# Sequence swaps in an antibody Fv designed against a DUF982 protein

The target was a DUF982 domain-containing protein from Rhizobiaceae.

Target sequence: MLAEVYFSVPMIVSFPNGLTRTFESLHDTLDFLENEWPLRHGERYQRACRKCRAALCKQTPVAVAREAFIAACLEAGLPVEAMPPAWHRSGTSSPPRMSA

Starting Fv, with the heavy and light chains each numbered sequentially: VH: QITLKESGPTLVKPTQTLTLTCTVSGFSLTSSSVNWIRQPPGKALEWLGVIALEGYTWYNAAFMSRLTITKDNSKNQVVLTMNNMDPVDTATYYCARDNGKSSFVLFAYWGQGTLVTVSS VL: DIQMTQSPSSLSASVGDRVTITCKASQDIDKYLAWYQQKPGKAPKLLIYDATSRLTGVPDRFSGSGYGTDFTFTISSLQPEDIATYFCQQLYKLPVTFGQGTKLEIK

Modelled complex:
């Protein structure tokens, strides 16, 4: 329906037993919320769903949807790491040293 | 018709690894999650964990260090593996599915259960 | 983890009696409570969710009420087939947790 909407800063979510998933877009994030989330009535979960849908329809900023998803993960006890695109892709944990 | 059925060994020795298989019918594992729950004799049910549509798992922290849930969508099988079994782990083990309308952890469909006894 | 405490642990009543079972949560769980029936040797059967909502096909003699921490399950007129253990489940926070159950017998 709509073009894929990407975050400027991907989110990395950690799951039990070492699994991780990187969320790069609103579509990917909403799909995960709708299909993989076990408790569908938490306040922060519901807000994340609403904000992601609204952002896909250009009714709210992408950054608001991103923040809402992070809050839902924290409510569920899932650690979230947010990283700048360049140095996170290089695999380093150093502070941003963008040479662009 | 939605069905779930647990299978596997009924007797396990302390320290051994338990492997149970839940075989499902009447729905696809790509469209529904499956939970594992156990009930020690005469005690409350305990939720162990859930495996969701794309294979991400959510575990009860009390069991997380020794619990693995996996699935094979083409075989309609969900597998529970629990390491280092102890007599306190003696229980009836169930697999269960939600009603499709709310949280994955509202258990509308249950297998018949299988009693696993852990003893020397 | 949220603890769910049921009262009483067992109950004996006559056919036609009104039966009441309570479930108390260790913290506020809003309406996110379910009730199950478990007959001897069988898997649990879901009866009520969201504290008050009966599943389709569940007799109207079964009802639930409550909000927050204090919840009640009622059988308005006990029938012989209602011999079972009844228990609650909170669905507010992972891990979801269950009450220890109330064993119901008919005299």
């Amino acid at each position: 329906m709509l073009a894929e909407v990407y975050f400027s800063v991907p989110m990395i979510v950690s799951f039990p037993n070492g699994l991780t998933r990187t969320f790069e877009s609103l579509h990917d994030t909403l799909d995960f919320l709708e299909n993989e989330w076990p408790l569908r009535h938490g306040e922060r979960y519901q807000r994340a769903c609403r904000k992601c849908r609204a952002a896909l329809c250009k009714q709210t900023p992408v950054a608001v949807a991103r923040e809402a998803f992070i809050a839902a993960c924290l409510e569920a006890g899932l650690p979230v790491e947010a990283m700048p695109p360049a140095w996170h892709r290089s695999g380093t944990s150093s502070p941003p040293r963008m040479s662009a | 018709q939605i069905t779930l059925k647990e299978s596997g060994p009924t007797l396990v020795k302390p320290t051994q690894t338990l492997t149970l298989t839940c075989t499902v019918s009447g729905f696809s594992l790509t469209s529904s999650s499956v939970n594992w729950i156990r009930q020690p004799p005469g005690k409350a049910l305990e939720w162990l964990g859930v495996i969701a549509l794309e294979g991400y798992t959510w575990y009860n922290a009390a069991f997380m260090s020794r619990l693995t849930i996996t699935k094979d969508n083409s075989k309609n099988q969900v597998v529970l593996t629990m390491n280092n079994m102890d007599p306190v782990d003696t229980a009836t083990y169930y697999c269960a599915r939600d009603n499709g309308k709310s949280s994955f952890v509202l258990f509308a469909y249950w297998g018949q259960g299988t009693l696993v006894t852990v003893s020397s | 983890d949220i603890q769910m405490t049921q009262s009483p642990s067992s109950l004996s009543a006559s056919v036609g009696d009104r039966v009441t079972i309570t479930c108390k949560a260790s913290q506020d769980i809003d309406k996110y409570l379910a009730w199950y029936q478990q007959k001897p040797g069988k898997a649990p059967k879901l009866l009520i969710y969201d504290a008050t909502s009966r599943l389709t096909g569940v007799p109207d003699r079964f009802s639930g009420s409550g909000y927050g921490t204090d919840f009640t399950f009622t059988i308005s007129s006990l029938q012989p087939e209602d011999i079972a253990t009844y228990f609650c489940q909170q669905l507010y926070k992972l891990p979801v947790t269950f009450g220890q159950g109330t064993k119901l017998e008919i005299k």

The effect of each swap was inferred from a predicted interface, so structures and outcomes alike were computed, not measured.

## 1. Heavy Ala52Asp + Glu54Asp

In the starting design, which was the first template, heavy Ala52 lay against target Glu36. Heavy Glu54 formed a salt bridge with target Arg21, close to the acidic Asp31 and Glu36. The variant came out far behind in the prediction and could not be placed reliably on the target. Added negative charge near Glu36 or a shorter reach to Arg21 could have been responsible.

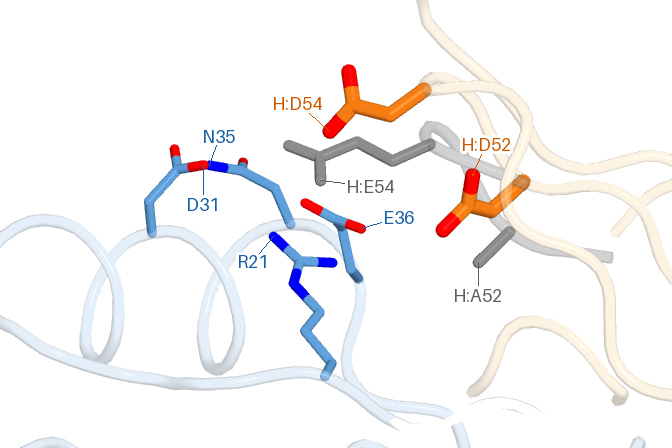
Heavy Ala52Asp + Glu54Asp near target Arg21, Asp31 and Glu36, with old side chains gray, new ones orange and target residues blue. Throughout, dashed lines are the polar contacts of just the one model drawn; a bond that most other predictions lack is treated as absent in the text.

## 2. Heavy Tyr56Arg

Heavy Tyr56 rested against target Phe15, Arg21, Phe32 and Glu36. With arginine there, the design fell behind the template, and its docking was uncertain. The swap probably cost aromatic packing against the phenylalanines, and may have brought a positive charge too near Arg21.

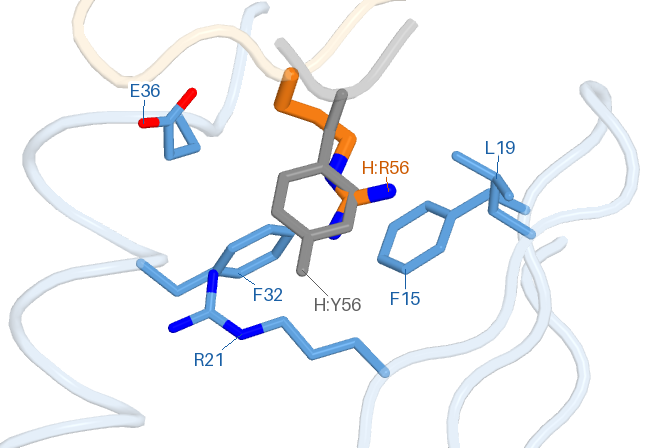
Heavy Tyr56Arg among target Phe15, Leu19, Arg21, Phe32 and Glu36.

## 3. Heavy Leu53Asp

Heavy Leu53 touched target Asn35, and its backbone hydrogen-bonded to target Glu36. The prediction put the aspartate variant far behind, with no dependable binding geometry. A carboxylate beside Glu36 would be expected to repel it, while offering less nonpolar surface than leucine.

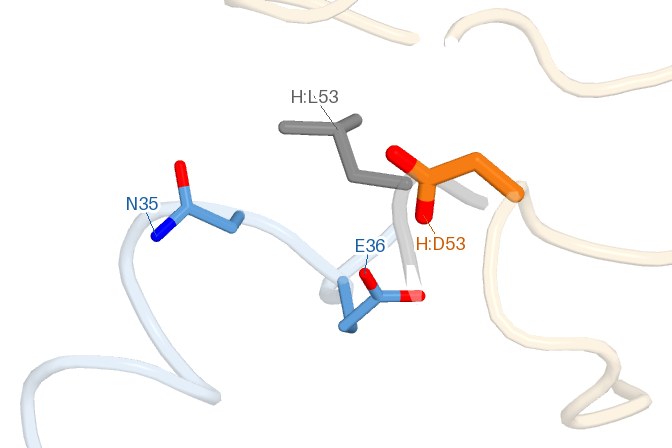
Heavy Leu53Asp beside target Asn35 and Glu36.

## 4. Heavy Ala52Arg

Heavy Ala52, which contacted target Glu36, was swapped for arginine. The variant came out about level, and the template was retained. Arg52 hydrogen-bonded to the backbone of target Asn35 and Glu36, but heavy Ser103 and Phe104 lost contact with target Leu39 and Glu36, respectively. Gains and losses may have cancelled. Since a large residue fitted here, bulk at this position was an unlikely explanation for variant 1.

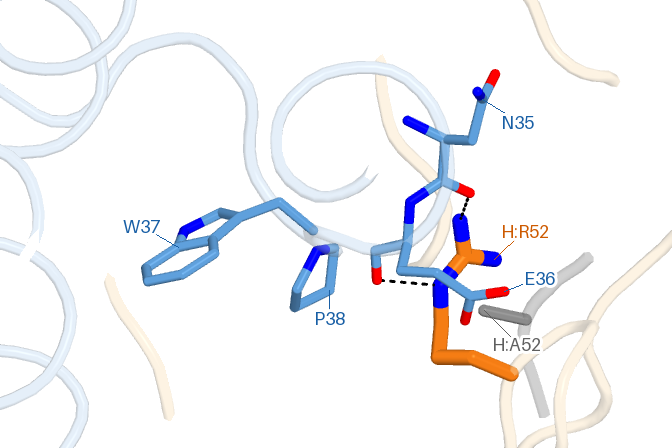
Heavy Ala52Arg alongside target Asn35, Glu36, Trp37 and Pro38.

## 5. Heavy Phe104Ile

Heavy Phe104, in CDR-H3, lay across target Glu36, Trp37, Pro38 and Arg40, sharing a main-chain hydrogen bond with Pro38. Isoleucine left the prediction essentially unchanged and was not adopted. It touched only Pro38, which light Leu94 now also reached. A smaller hydrophobic side chain therefore seemed sufficient.

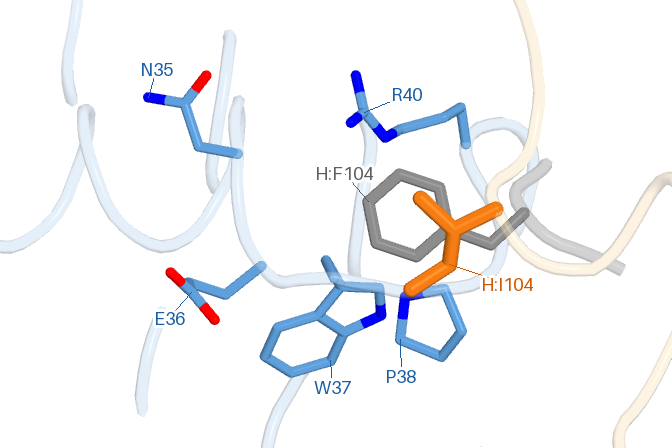
Heavy Phe104Ile with target Glu36, Trp37, Pro38 and Arg40.

## 6. Light Tyr92Asn

Light Tyr92, in CDR-L3, only grazed target Leu39 and His41. The asparagine variant came out ahead in the prediction and became the template. Asn92 was just as peripheral as the tyrosine had been, so the contacts did not explain the gain.

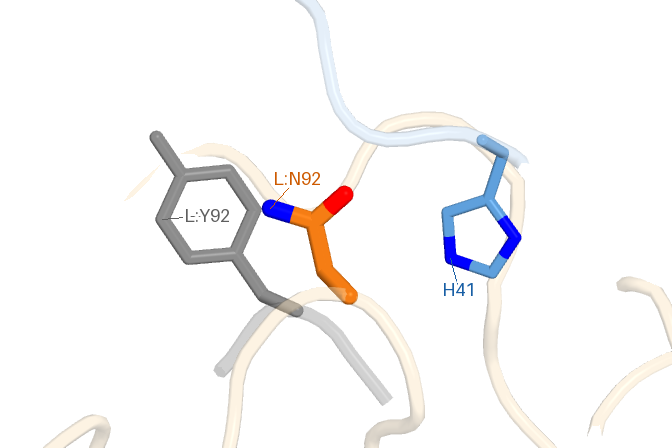
Light Tyr92Asn near target His41.

## 7. Heavy Glu54Tyr

Tyrosine replaced heavy Glu54, which paired with target Arg21 and lay against target Glu36. This variant finished behind the new template. Tyr54 kept the backbone hydrogen bond to Glu36 and gained a hydrogen bond to target Asn35, but the salt bridge was gone, as was the bond from heavy Thr57 to the backbone of target Asn17. Pairing with Arg21 apparently outweighed the cost of glutamate's acidic neighbors.

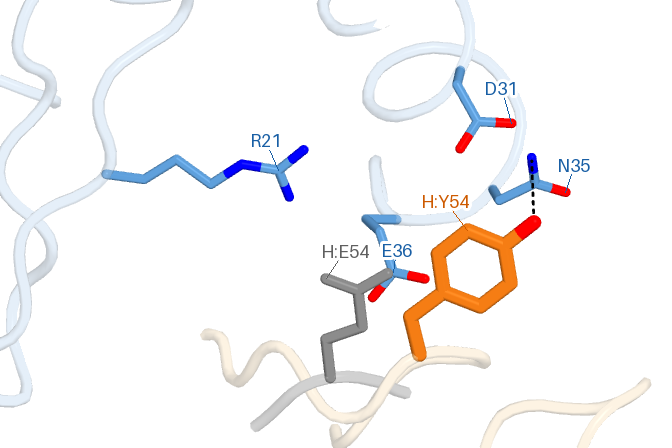
Heavy Glu54Tyr with target Arg21, Asp31, Asn35 and Glu36.

## 8. Heavy Tyr56Asp + Phe104Arg

Charged residues replaced two aromatics: heavy Tyr56, now against target Phe15, Leu19, Arg21 and Phe32, and heavy Phe104, against target Glu36, Trp37 and Pro38. The pair came out far behind, and the model gave no trustworthy arrangement of the complex. Either swap could have disrupted nonpolar packing, and this variant did not separate them.

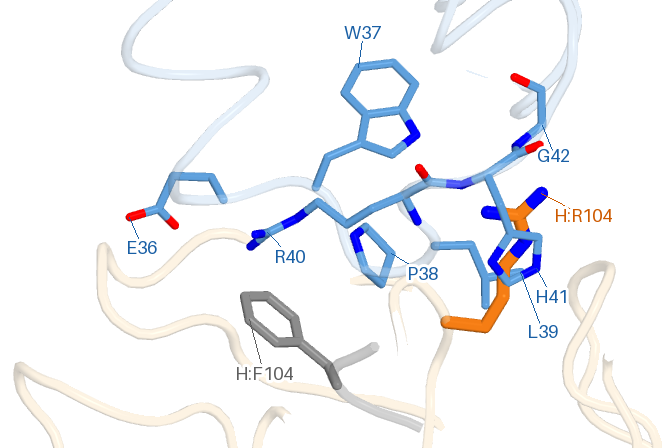
Heavy Phe104Arg, with the variant overlaid on the template's pose, beside target Glu36 through Gly42.

## 9. Heavy Trp58Glu

Heavy Trp58 sat in a hydrophobic patch formed by target Phe15, Phe32, Trp37, Pro38 and Leu78. Glutamate left the design far behind in the prediction, without a reliable placement. A small charged group probably could not cover the surface that the indole had, and would be costly to bury away from water.

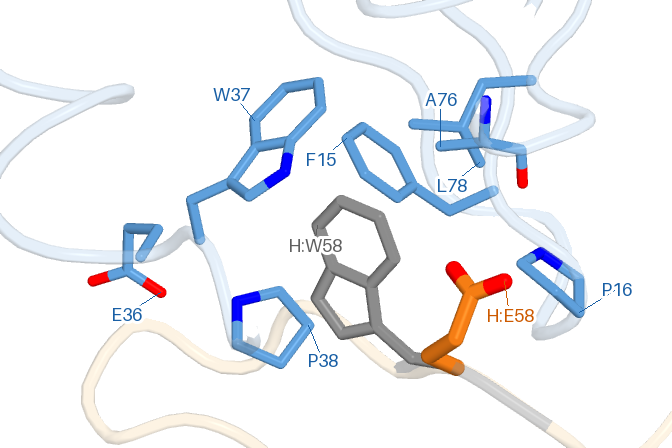
Heavy Trp58Glu, overlaid on the template's pose, near target Phe15, Trp37, Pro38 and Leu78.

## 10. Heavy Tyr56Asp + Thr57Phe

Heavy Tyr56 covered target Phe15, Leu19, Arg21 and Phe32, while heavy Thr57 touched target Asn17 and hydrogen-bonded to its backbone. Swapping both put the variant far behind. Asp56 formed a salt bridge with Arg21, but lost Phe15 and Leu19 and sat near the like charge of target Glu36. Phe57 lay against Leu19, and neither it nor heavy Gly55 bonded to Asn17. The new salt bridge evidently did not offset the combined losses.

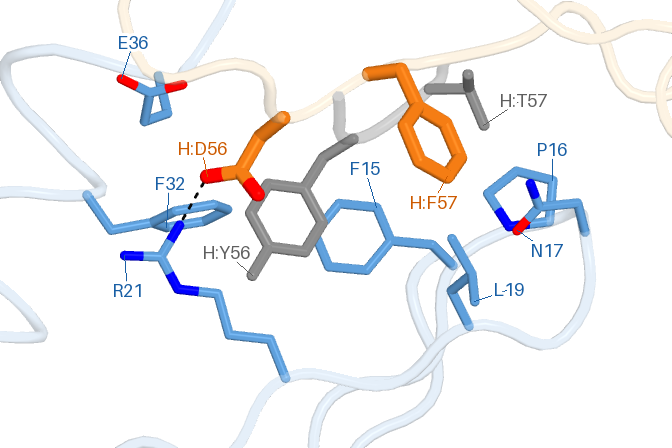
Heavy Tyr56Asp + Thr57Phe with target Phe15, Asn17, Leu19, Arg21, Phe32 and Glu36.

## 11. Heavy Ser103Asn

Heavy Ser103 made only glancing contact with the target loop from Pro38 to His41. Asparagine moved the design ahead in the prediction and joined light Asn92 in the template. Asn103 hydrogen-bonded to the backbone of target Arg40, the backbone of heavy Ser102 also bonded to Arg40, and heavy Val50 met target Pro38. The longer amide probably spanned a gap that serine could not.

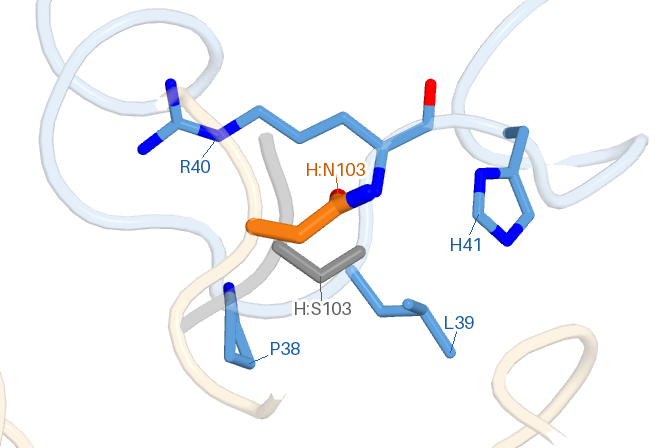
Heavy Ser103Asn beside target Pro38, Leu39, Arg40 and His41.

## 12. Heavy Phe104Arg

Heavy Phe104, lying on target Glu36, Trp37 and Pro38, was changed to arginine, this time alone. The result came out far behind. Arg104 kept the packing and main-chain hydrogen bond with Pro38, but lost the other contacts and approached target Arg40. Because isoleucine had shed similar contacts without penalty on an earlier template, the positive charge was the likelier cause.

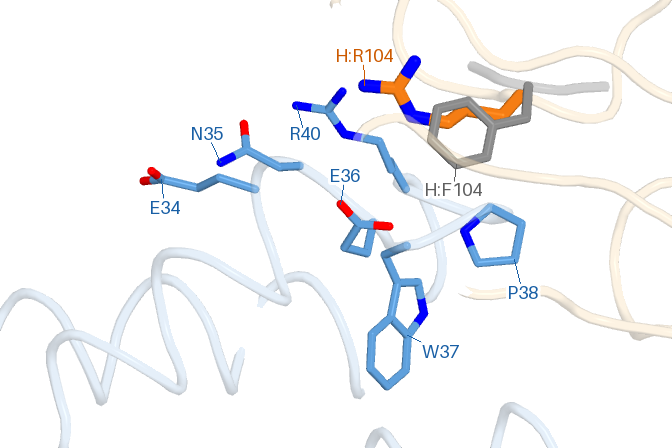
Heavy Phe104Arg with target Glu36, Trp37, Pro38 and Arg40.

## 13. Heavy Tyr56Thr + Thr57Gln

Heavy Tyr56 contacted target Phe15, Leu19, Arg21, Phe32 and Glu36, and heavy Thr57 bonded to both the backbone and side chain of target Asn17. The prediction placed the double swap behind the template. Thr56 hydrogen-bonded to Glu36 and still touched the phenylalanines, but no longer Leu19 or Arg21. Gln57 held only the side chain of Asn17. Reduced packing, a looser hold on Asn17, or both may have accounted for the decline.

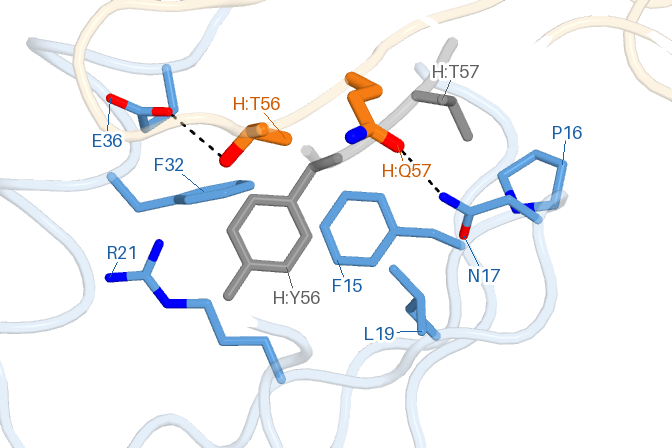
Heavy Tyr56Thr + Thr57Gln among target Phe15, Asn17, Leu19, Arg21, Phe32 and Glu36.

## 14. Light Leu94Val

Light Leu94, which rested against target Leu39, was shortened to valine. The variant came out far behind in the prediction. Val94 still touched Leu39, although heavy Val50 lost contact with target Pro38. The shorter, beta-branched side chain may have fitted less well, but the contacts did not account for so large a drop.

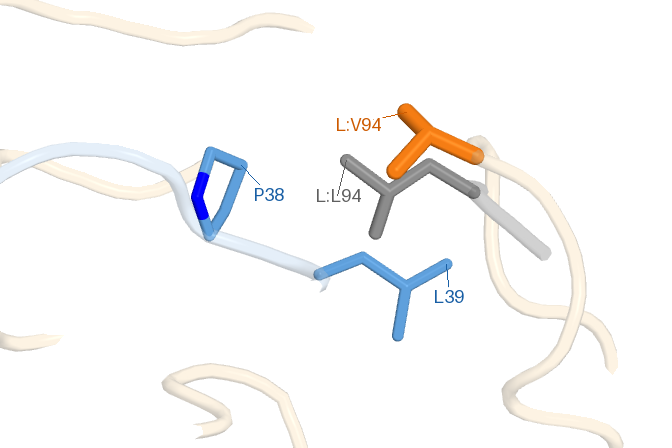
Light Leu94Val next to target Pro38 and Leu39.

## 15. Heavy Gly55Ile

Heavy Gly55 hydrogen-bonded through its backbone to target Asn17. With isoleucine in its place, the design fell far behind. Ile55 lost that bond and merely brushed target Leu19, while heavy Thr57 lost its packing on Asn17 and its bond to that residue's backbone. Glycine may have allowed a CDR-H2 conformation that a branched residue could not readily adopt.

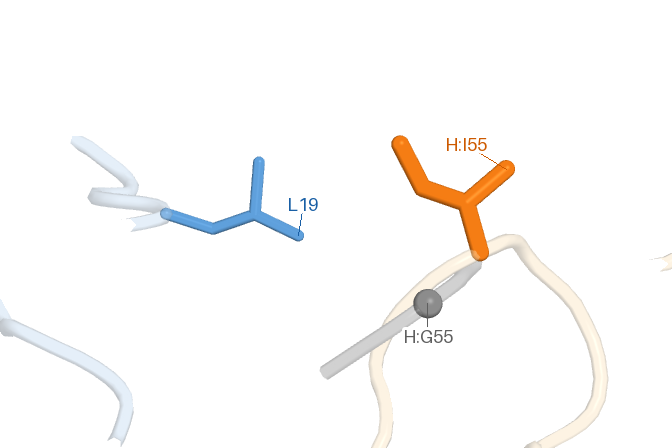
Heavy Gly55Ile near target Leu19.

## 16. Light Tyr32Gly + Leu91Asp

Both original residues met target His41, light Tyr32 by packing and light Leu91 through a backbone hydrogen bond. Together the swaps came out ahead in the prediction, and both entered the template. Gly32 scarcely reached His41, which now hydrogen-bonded to light Asp91 and Asp50. Heavy Leu106 gained contact with target Leu39, and light Lys93 with target Glu75, while heavy Ser102 and Asn103 lost their bonds to target Arg40. Removing the ring may have let the histidine settle between carboxylates, which are good partners for an imidazole, but neither swap was tested alone.

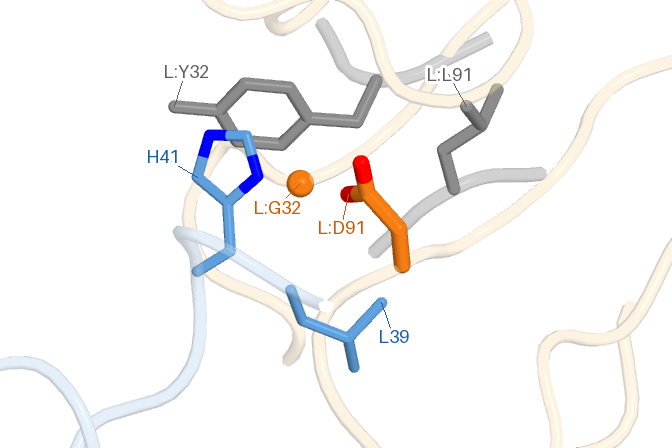
Light Tyr32Gly + Leu91Asp with target Leu39 and His41.

## 17. Heavy Val50Lys + light Asn92Gln

Heavy Val50 touched target Pro38, and light Asn92 skirted target Leu39, His41 and Gly42. This variant ended far behind the template. Lys50 still met Pro38, and Gln92 lay against His41 and bonded to its backbone. However, heavy Thr57 lost its bond to the backbone of target Asn17, and the recently gained contacts of heavy Leu106 and light Lys93 disappeared. Burying a lysine beside proline was a plausible cost, although the glutamine could also have contributed.

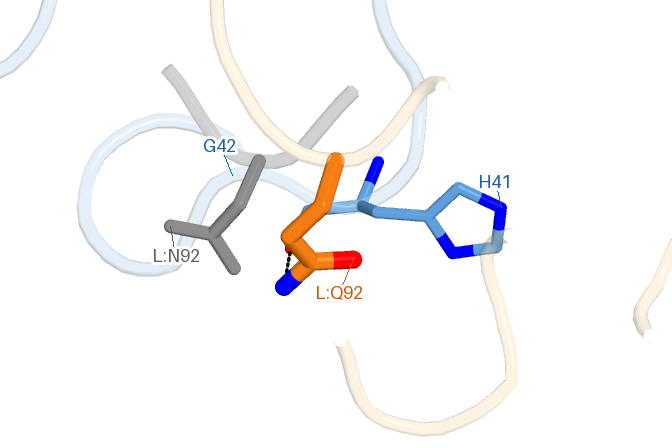
Light Asn92Gln beside target His41 and Gly42.

## 18. Light Leu94Asp

Aspartate replaced light Leu94, the packing partner of target Leu39. The variant came out far behind in the prediction, and its position on the target was unresolved. Taken with the valine result, this suggested that the site depended on leucine's shape as well as its nonpolar character.

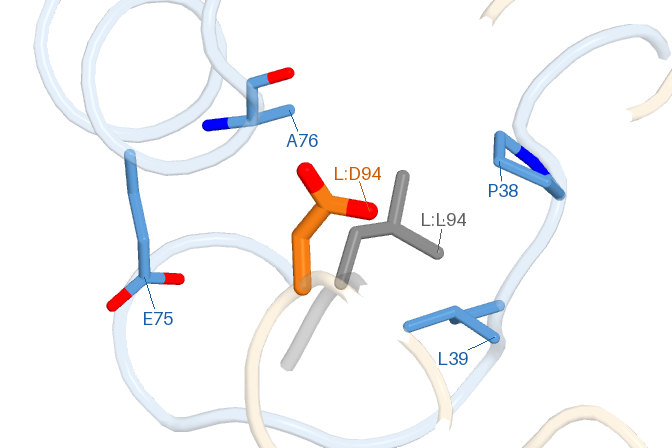
Light Leu94Asp, overlaid on the template's pose, near target Pro38, Leu39, Glu75 and Ala76.

## Final design and what the predictions favored

The best design was variant 16, which carried heavy Ser103Asn and light Tyr32Gly + Leu91Asp + Tyr92Asn. It came out far ahead of the starting design, and its interface was predicted with confidence.

Final sequence: VH: QITLKESGPTLVKPTQTLTLTCTVSGFSLTSSSVNWIRQPPGKALEWLGVIALEGYTWYNAAFMSRLTITKDNSKNQVVLTMNNMDPVDTATYYCARDNGKSNFVLFAYWGQGTLVTVSS VL: DIQMTQSPSSLSASVGDRVTITCKASQDIDKGLAWYQQKPGKAPKLLIYDATSRLTGVPDRFSGSGYGTDFTFTISSLQPEDIATYFCQQDNKLPVTFGQGTKLEIK

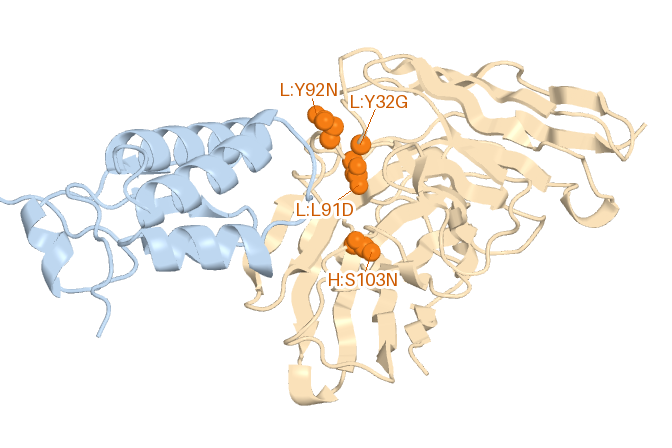
The final complex, with the target pale blue, the binder pale orange and side chains that differ from the start shown as orange spheres.

The predictions favored keeping CDR-H2, which carried much of the interface. Heavy Tyr56 and Trp58 supplied large aromatic surfaces for the patch around target Phe15 and Phe32, and heavy Glu54 supplied an acid that reached target Arg21. Heavy Gly55 and Thr57 held target Asn17, although Thr57 was never changed alone. Heavy position 52 accepted either alanine or arginine.

Along the target loop from Pro38 to His41, the predictions favored leucine at light 94 and a hydrophobic residue at heavy 104. Near target His41, they preferred light Gly32 and Asp91 as a pair, with asparagine at light 92. Asparagine was also favored at heavy 103, although its hydrogen bond did not persist in the final model.

The main thing to avoid was charge in place of nonpolar packing, as at heavy 53, 56, 58 and 104 and light 94, including acids near target Glu36 and bases near target Arg40. Isoleucine at heavy 55 and valine at light 94 were also strongly disfavored. Where established packing or the salt bridge to target Arg21 was lost in CDR-H2, new polar contacts did not restore the predicted binding.